Interviewer: The target is a two-component transcriptional regulator of the LuxR family, from Algoriphagus.

Target sequence: MSKITLFHIDDHPLFSQGVSSLLKGDPQFQWLGEAIDAEYGKRQVAYLQPDIVLLDYFLPDTNGIALGKEISKFSPRSKLVLFTMENSPTVVKQALESRFFGFISKSVEREILIKTLTSVGNGEKIFPQLKDKEIEKNLDLSLFNQLSKREKEIALMVKKGFTSSEIAEKLFISLLTVNTHRRNLIQKLGFKNVAQLSAFLSNVKNH

Starting minibinder sequence: SSERRRRLRRQMKGFLPYLREEIEEFIEDVESGEESLEELLKQLEDIVEAGEEALRYMRRQLAQ

Structure prediction before any mutation:
Amino acid sequence: MSKITLFHIDDHPLFSQGVSSLLKGDPQFQWLGEAIDAEYGKRQVAYLQPDIVLLDYFLPDTNGIALGKEISKFSPRSKLVLFTMENSPTVVKQALESRFFGFISKSVEREILIKTLTSVGNGEKIFPQLKDKEIEKNLDLSLFNQLSKREKEIALMVKKGFTSSEIAEKLFISLLTVNTHRRNLIQKLGFKNVAQLSAFLSNVKNH
Amino acid sequence: SSERRRRLRRQMKGFLPYLREEIEEFIEDVESGEESLEELLKQLEDIVEAGEEALRYMRRQLAQ
Repeated sequence: MSKITLFHIDDHPLFSQGVSSLLKGDPQFQWLGEAIDAEYGKRQVAYLQPDIVLLDYFLPDTNGIALGKEISKFSPRSKLVLFTMENSPTVVKQALESRFFGFISKSVEREILIKTLTSVGNGEKIFPQLKDKEIEKNLDLSLFNQLSKREKEIALMVKKGFTSSEIAEKLFISLLTVNTHRRNLIQKLGFKNVAQLSAFLSNVKNH
Repeated sequence: SSERRRRLRRQMKGFLPYLREEIEEFIEDVESGEESLEELLKQLEDIVEAGEEALRYMRRQLAQ
């Protein structure tokens, strides 16, 4: 009998231990391991070749969607699933566009988790449906609130139309530092450019 | 055990390009001269460890 193999990348090891314990009792799954950082996780996946890789969205120095793109280079048969507390419609849309097979809330009940992982293991794509714009705005605010204080300051000034030079002057930091923060902010949220960042910020902040 | 051999080939196909990229990054860091010798030795050790871990795992799969 062929088991569905799983690997988990999440910087919360007690959560990974809980998930593995929950799945250990189900004979259709085999837990191959977990990693708390992206570089070690990528190394493990490259030779383990798991059927499913569970990825948290917020990771040190990267995000789960960007990491999933790298993993696909070395394990193209692995089905990628975001498994996260994040439920922002923006992140859901990015995962859909990045060829993920699923998006699962960490708050989901055990039976739904098992059913979803079984469906993904069988080749199905499982994503939450998007709600009306008011609910989507509140969920995007949750993502914004997970940014660092400095990241929020810079994001709000970008929304107001300040250039990197103007931000550097107002915050008393170098232009290079501002550009590094802007690049990291765009990368952390998975946007391609400043325009996408500005559109996101318009949805989560009222004027 | 032809299924086992196909799985091992897939694992090699994924791991070898990963290892190649790690070696290429290591070469770039050596050439740049920006990293300390201790950091470079650590990177080399990590590359060797990655290969040893993968080999051990693949040998176990073959023995089953």

All structures and outcomes here are computed rather than measured.

What does P17->K, in the binder's first helix, do?

Designer: It outperforms the starting design in silico. The proline only grazes target F74, whereas lysine rests against the ring. Other contacts shift too: binder Q11 gains a hydrogen bond to the backbone of target L48, and binder E49 a salt bridge to target R43. Binder E21 loses target F74 and trades its salt bridge with target K73 for simple packing. The benefit may therefore be partly indirect. This variant becomes the parent.

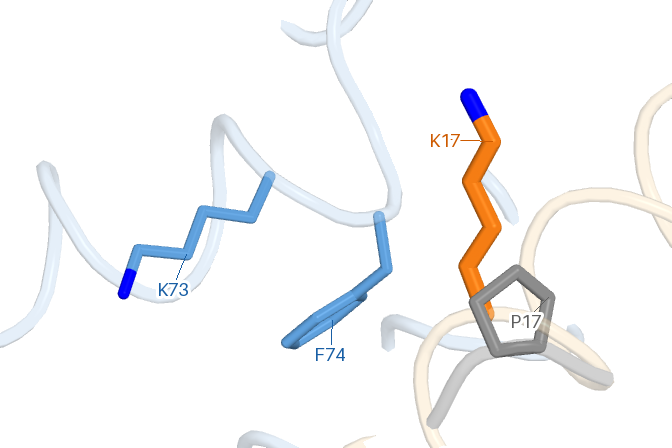
P17->K beside target K73 and F74, with the old side chain in gray, the new one in orange and target residues in blue. The close-ups each come from a single predicted structure, whose polar contacts are dashed; the discussion ignores those that don't recur across predictions.

Interviewer: How does Q11->M fare, earlier in the same helix?

Designer: Predicted affinity is about the same, so the parent stays. Glutamine lies against target Y47, L48 and Q49 and hydrogen-bonds to the L48 backbone. Methionine cannot donate that bond and keeps only the Q49 contact. The contact of binder E21 with target K73 and the salt bridge from binder E49 to target R43 also disappear, which suggests that none of the lost interactions is decisive here.

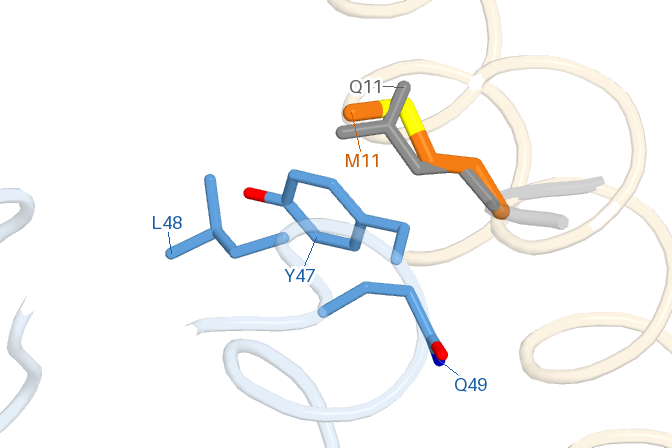
Q11->M with target Y47, L48 and Q49.

Interviewer: What about R10->Y/F15->V, both in the first helix?

Designer: The pair comes out behind in the prediction and is dropped. Tyrosine removes a positive charge beside target R77 and contacts target Q49 as well, while binder Q11 adds a hydrogen bond to the target Y47 backbone. Valine keeps the main-chain hydrogen bond to target A46 and still meets Y47, but lacks phenylalanine's packing against A46. Losing that hydrophobic cover is a plausible cost, though the two substitutions cannot be separated.

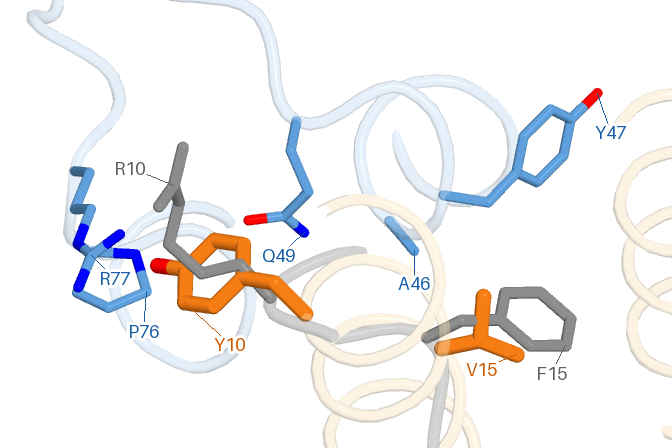
R10->Y/F15->V with target A46, Y47, Q49, P76 and R77.

Interviewer: Back at binder position 17, what happens with K17->Q?

Designer: It is predicted to be harmless, with no gain, and lysine stays. Glutamine leans on target F74 just as lysine does. I infer that the advantage over proline owes little to charge. Both side chains can reach the ring, and both suit a helix better than proline does.

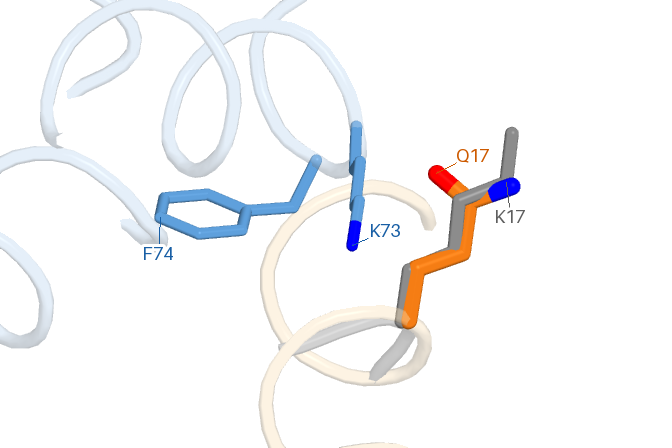
K17->Q beside target K73 and F74.

Interviewer: And A54->L, in the binder's second helix?

Designer: It underperforms the parent by a wide margin in silico, so alanine is retained. That small methyl group sits against target Y47. With leucine, the binder has no reliable placement on the target, leaving no new contacts to interpret. The helix probably approaches the tyrosine too closely to admit a larger side chain.

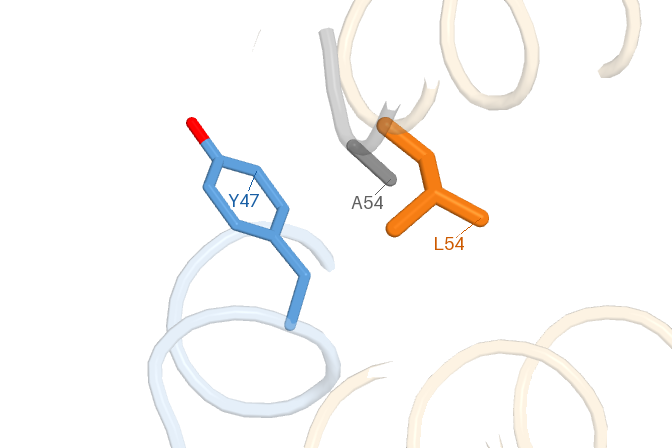
A54->L next to target Y47.

Interviewer: What comes of A50->E/Y57->F, on that same helix?

Designer: Predicted affinity is much lower, and neither substitution is kept. In the parent, binder A50 lies against target R43, and binder Y57 against target Y47 and L48. The variant's position is too uncertain to describe. Glutamate might be too large for the spot, despite the nearby arginine, or the tyrosine's hydroxyl might matter. This pair cannot tell us which.

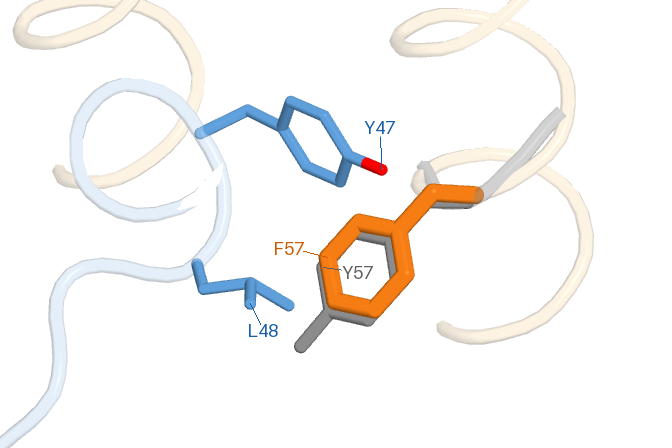
Y57->F with target Y47 and L48.

Interviewer: How does E21->M, in the first helix, compare?

Designer: It comes out ahead in the prediction and joins K17 in the parent. Glutamate contacts only target K73, with no salt bridge at this stage, while methionine reaches both K73 and F74. A flexible, nonpolar side chain seems a better match for the surface formed by the lysine's hydrocarbon stem and the neighbouring aromatic ring.

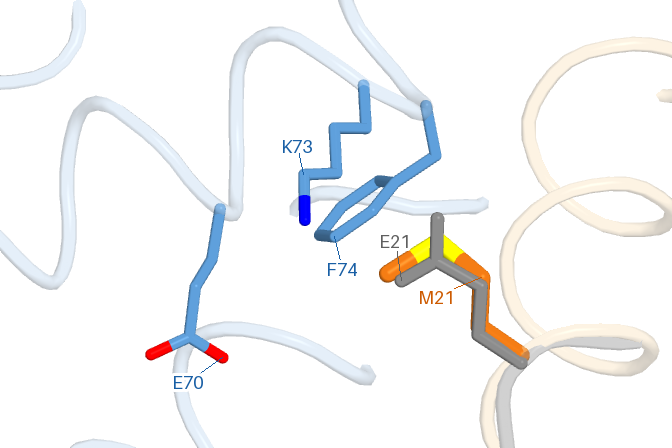
E21->M with target E70, K73 and F74.

Interviewer: What does R7->M/E53->L do, with a substitution in each helix?

Designer: It is predicted to be very harmful and is set aside. Binder position 7 has no lasting contact with the target as either residue. Binder E53, however, forms a salt bridge with target R43, hydrogen-bonds to target Q44 and lies against target Y47. Leucine gives up the polar interactions and merely brushes Y47. That makes position 53 the likelier cause, although the pair alone does not prove it.

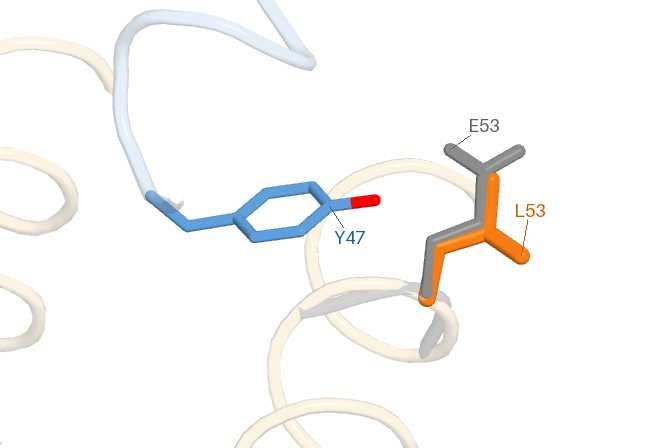
E53->L near target Y47, with the old binder laid onto the new pose.

Interviewer: And E53->A on its own?

Designer: This variant falls far behind in the prediction, so glutamate stays. Alanine loses the links to target R43 and Q44 and scarcely reaches target Y47. Here binder R7 is unchanged, so replacing E53 is enough to cause a large loss. With leucine or alanine, the likely problem is that a nonpolar group cannot partner this charged, polar patch.

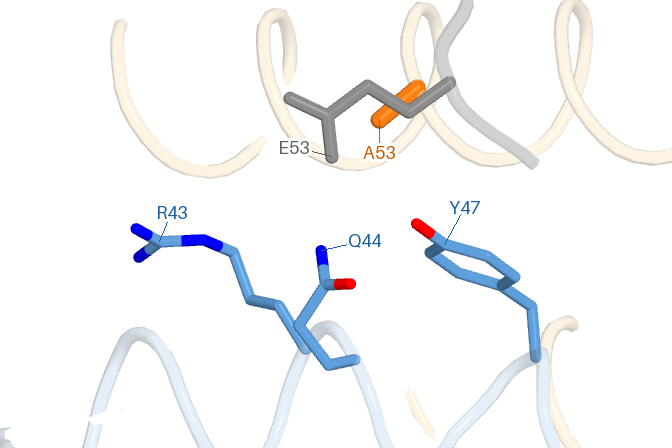
E53->A with target R43, Q44 and Y47.

Interviewer: What is the result for A54->L/Y57->L, in the second helix?

Designer: It underperforms heavily in silico and is discarded. The parent's A54 and Y57 both meet target Y47, with Y57 extending to target L48, but the variant settles into no dependable arrangement. A54->L alone does similar damage in an earlier parent, so it could explain this result. Leucine at 57 offers no rescue, and its own effect remains unknown.

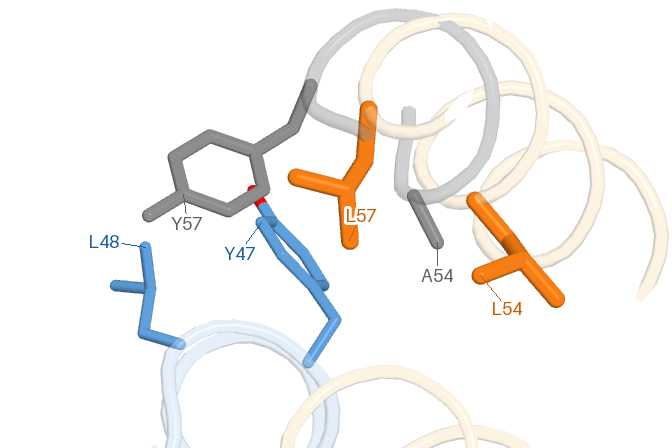
A54->L/Y57->L beside target Y47 and L48, with the variant laid onto the earlier design's pose.

Interviewer: How about reversing a charge in the first helix with R10->E?

Designer: The prediction is essentially level, and the parent keeps arginine. Binder R10 lies against target R77, putting like charges close together, and glutamate turns that into a salt bridge. The contacts do not explain why this brings no gain. One possibility is that water screens these charges enough to make their pairing unimportant.

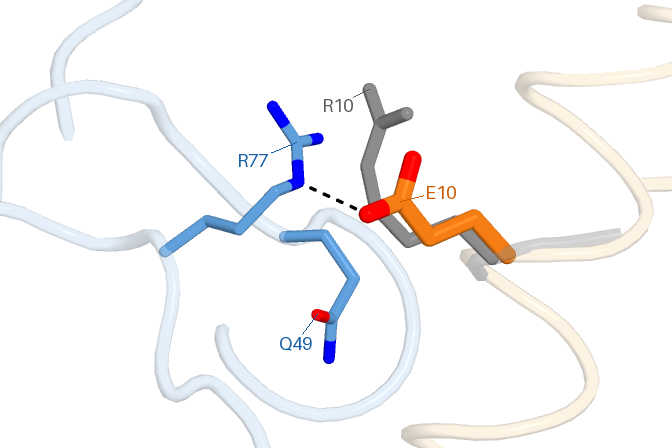
R10->E with target Q49 and R77.

Interviewer: What happens with Y57->R, in the second helix?

Designer: Predicted affinity drops sharply, so tyrosine remains. Arginine still meets target Y47 and adds a hydrogen bond to target Q44, but it loses the contact with target L48. Binder Q11 also loses its bond to the L48 backbone. An aromatic ring probably covers this largely hydrophobic patch better than a flexible, charged side chain, even one that makes a new hydrogen bond.

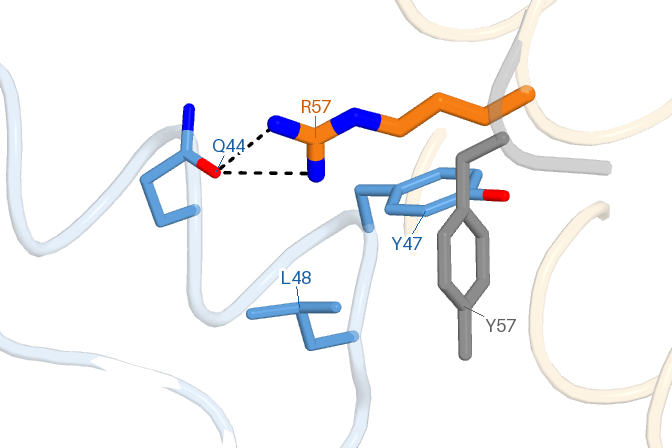
Y57->R with target Q44, Y47 and L48.

Interviewer: And G14->F, in the first helix?

Designer: It comes out far behind the parent in the prediction and is not kept. Glycine makes only glancing contact with target A46, Q49 and F74, which might look like a gap worth filling. Yet with phenylalanine the binder cannot be placed with any certainty. Having no side chain here may be what lets the helix lie close to the target.

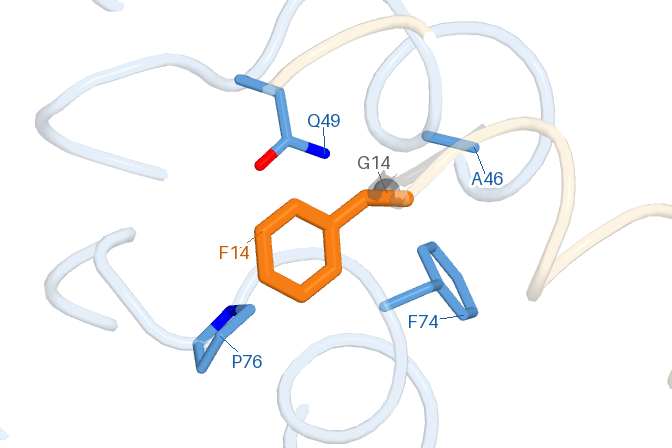
G14->F with target A46, Q49, F74 and P76.

Interviewer: What does Q11->F do, about a helical turn earlier?

Designer: It is predicted to be strongly harmful, and the parent is unchanged. Glutamine fits against target Y47 and Q49 and bonds to the target L48 backbone, while the variant yields no trustworthy complex. Since methionine loses that same bond without a predicted penalty, the bulk and rigidity of the ring are a likelier explanation than the missing bond.

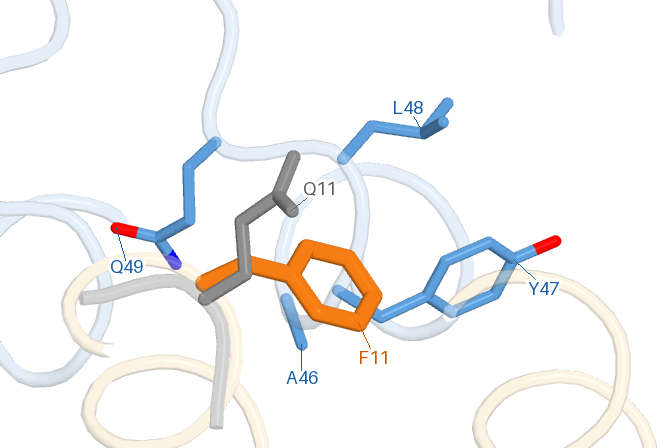
Q11->F near target A46, Y47, L48 and Q49, with the variant laid onto the earlier design's pose.

Interviewer: How does Q11->N/M58->F fare, changing both helices?

Designer: Predicted affinity is higher, and both substitutions enter the parent. Asparagine, a shorter amide, hydrogen-bonds to the backbone of target Y47 as well as L48 and stays against target Q49. At binder position 58, methionine hardly reaches Y47, whereas phenylalanine settles against it. Either the added backbone bonding or the aromatic packing could be responsible, or both together.

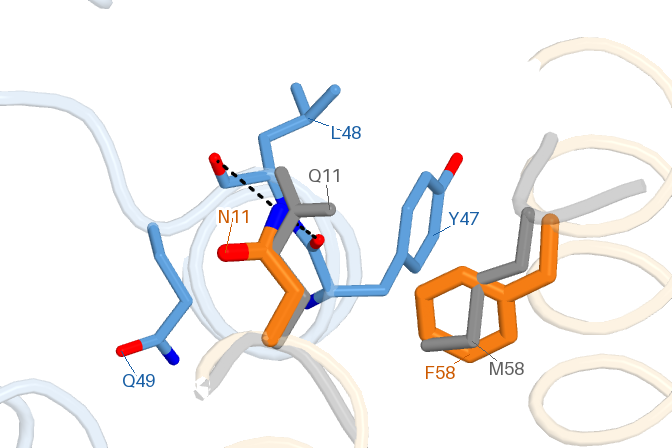
Q11->N/M58->F with target Y47, L48 and Q49.

Interviewer: What about E53->Q, in the second helix?

Designer: It underperforms the new parent in silico, so E53 is kept. In this parent, glutamate forms the salt bridge to target R43 and rests on target Y47. Glutamine is nearly the same size but neutral, and it only skims target Y40, Q44 and Y47. Alongside the alanine and leucine variants, this suggests that the negative charge itself matters.

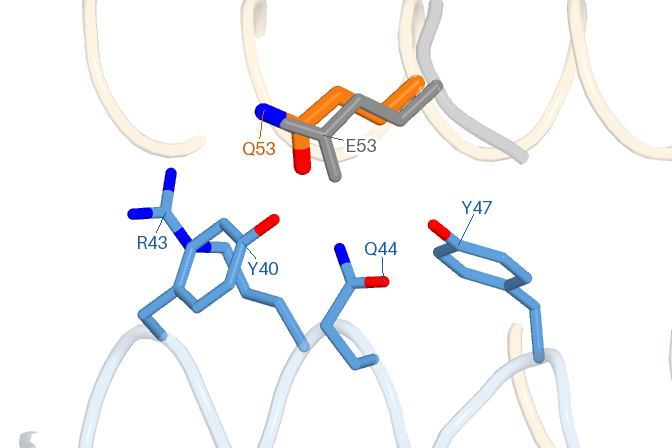
E53->Q with target Y40, R43, Q44 and Y47.

Interviewer: What comes of M21->Y/A54->F?

Designer: The pair ends up far behind in the prediction, and neither is adopted. Binder M21 spans target K73 and F74, and binder A54 sits against target Y47, but the variant's placement is too doubtful to compare contacts. Crowding at position 54 would agree with both variants carrying leucine there. Tyrosine at 21 cannot be judged separately.

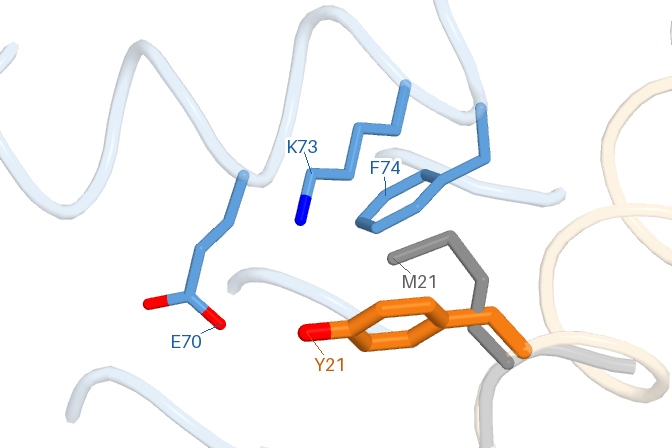
M21->Y with target E70, K73 and F74.

Interviewer: And E49->Q, in the binder's second helix?

Designer: Predicted affinity hardly moves, and the parent stands. Binder E49 lies against target R43 and forms a salt bridge with it, while glutamine makes only faint contact. The same substitution is predicted to be harmful at binder position 53, so salt bridges to the same arginine can apparently differ in value.

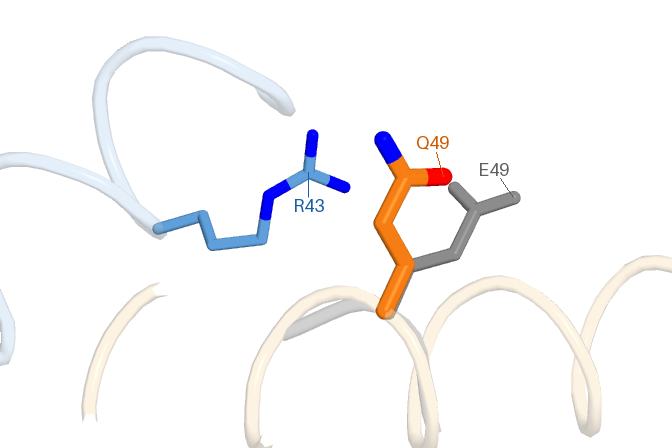
Binder E49->Q beside target R43.

Interviewer: Which design is best overall?

Designer: The one carrying Q11->N/P17->K/E21->M/M58->F. It far outperforms the starting design in silico, and its interface is predicted with confidence.

Final sequence: SSERRRRLRRNMKGFLKYLRMEIEEFIEDVESGEESLEELLKQLEDIVEAGEEALRYFRRQLAQ

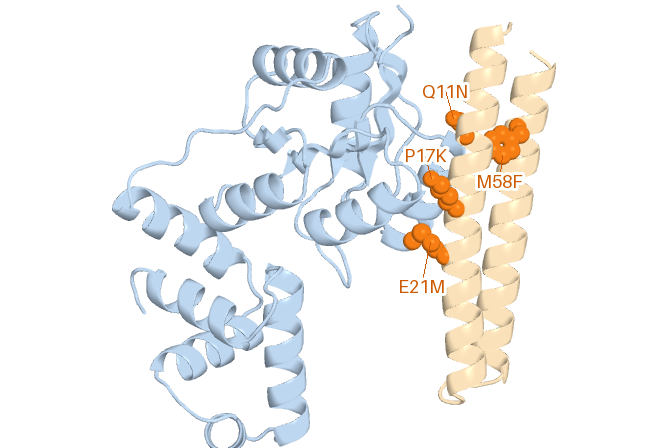
The whole final complex, with the target in pale blue, the binder in pale orange and the side chains that differ from the start as orange spheres.

Interviewer: What does this target want from a binder?

Designer: The predictions favor close packing around target Y47, with aromatic side chains at binder positions 15, 57 and 58 and a small alanine at 54, although the evidence for F15 and F58 comes from paired substitutions. They favor glutamate at binder position 53, facing target R43. Near target F74, they prefer methionine to glutamate at binder position 21, and lysine or glutamine to proline at 17.

Binder N11 bonds to the target backbone at Y47 and L48, though its benefit is seen only together with F58. Binder Y18 lies across target K42, R43, A46 and F74, and binder A50 meets R43, but neither is varied alone.

The predictions argue against bulky side chains at binder positions 14 and 54, phenylalanine at 11, arginine at 57 and loss of the charge at 53. They are largely indifferent to gaining a salt bridge at binder position 10 or losing one at 49, so they favor a snug fit and a well-placed charge over simply adding polar contacts.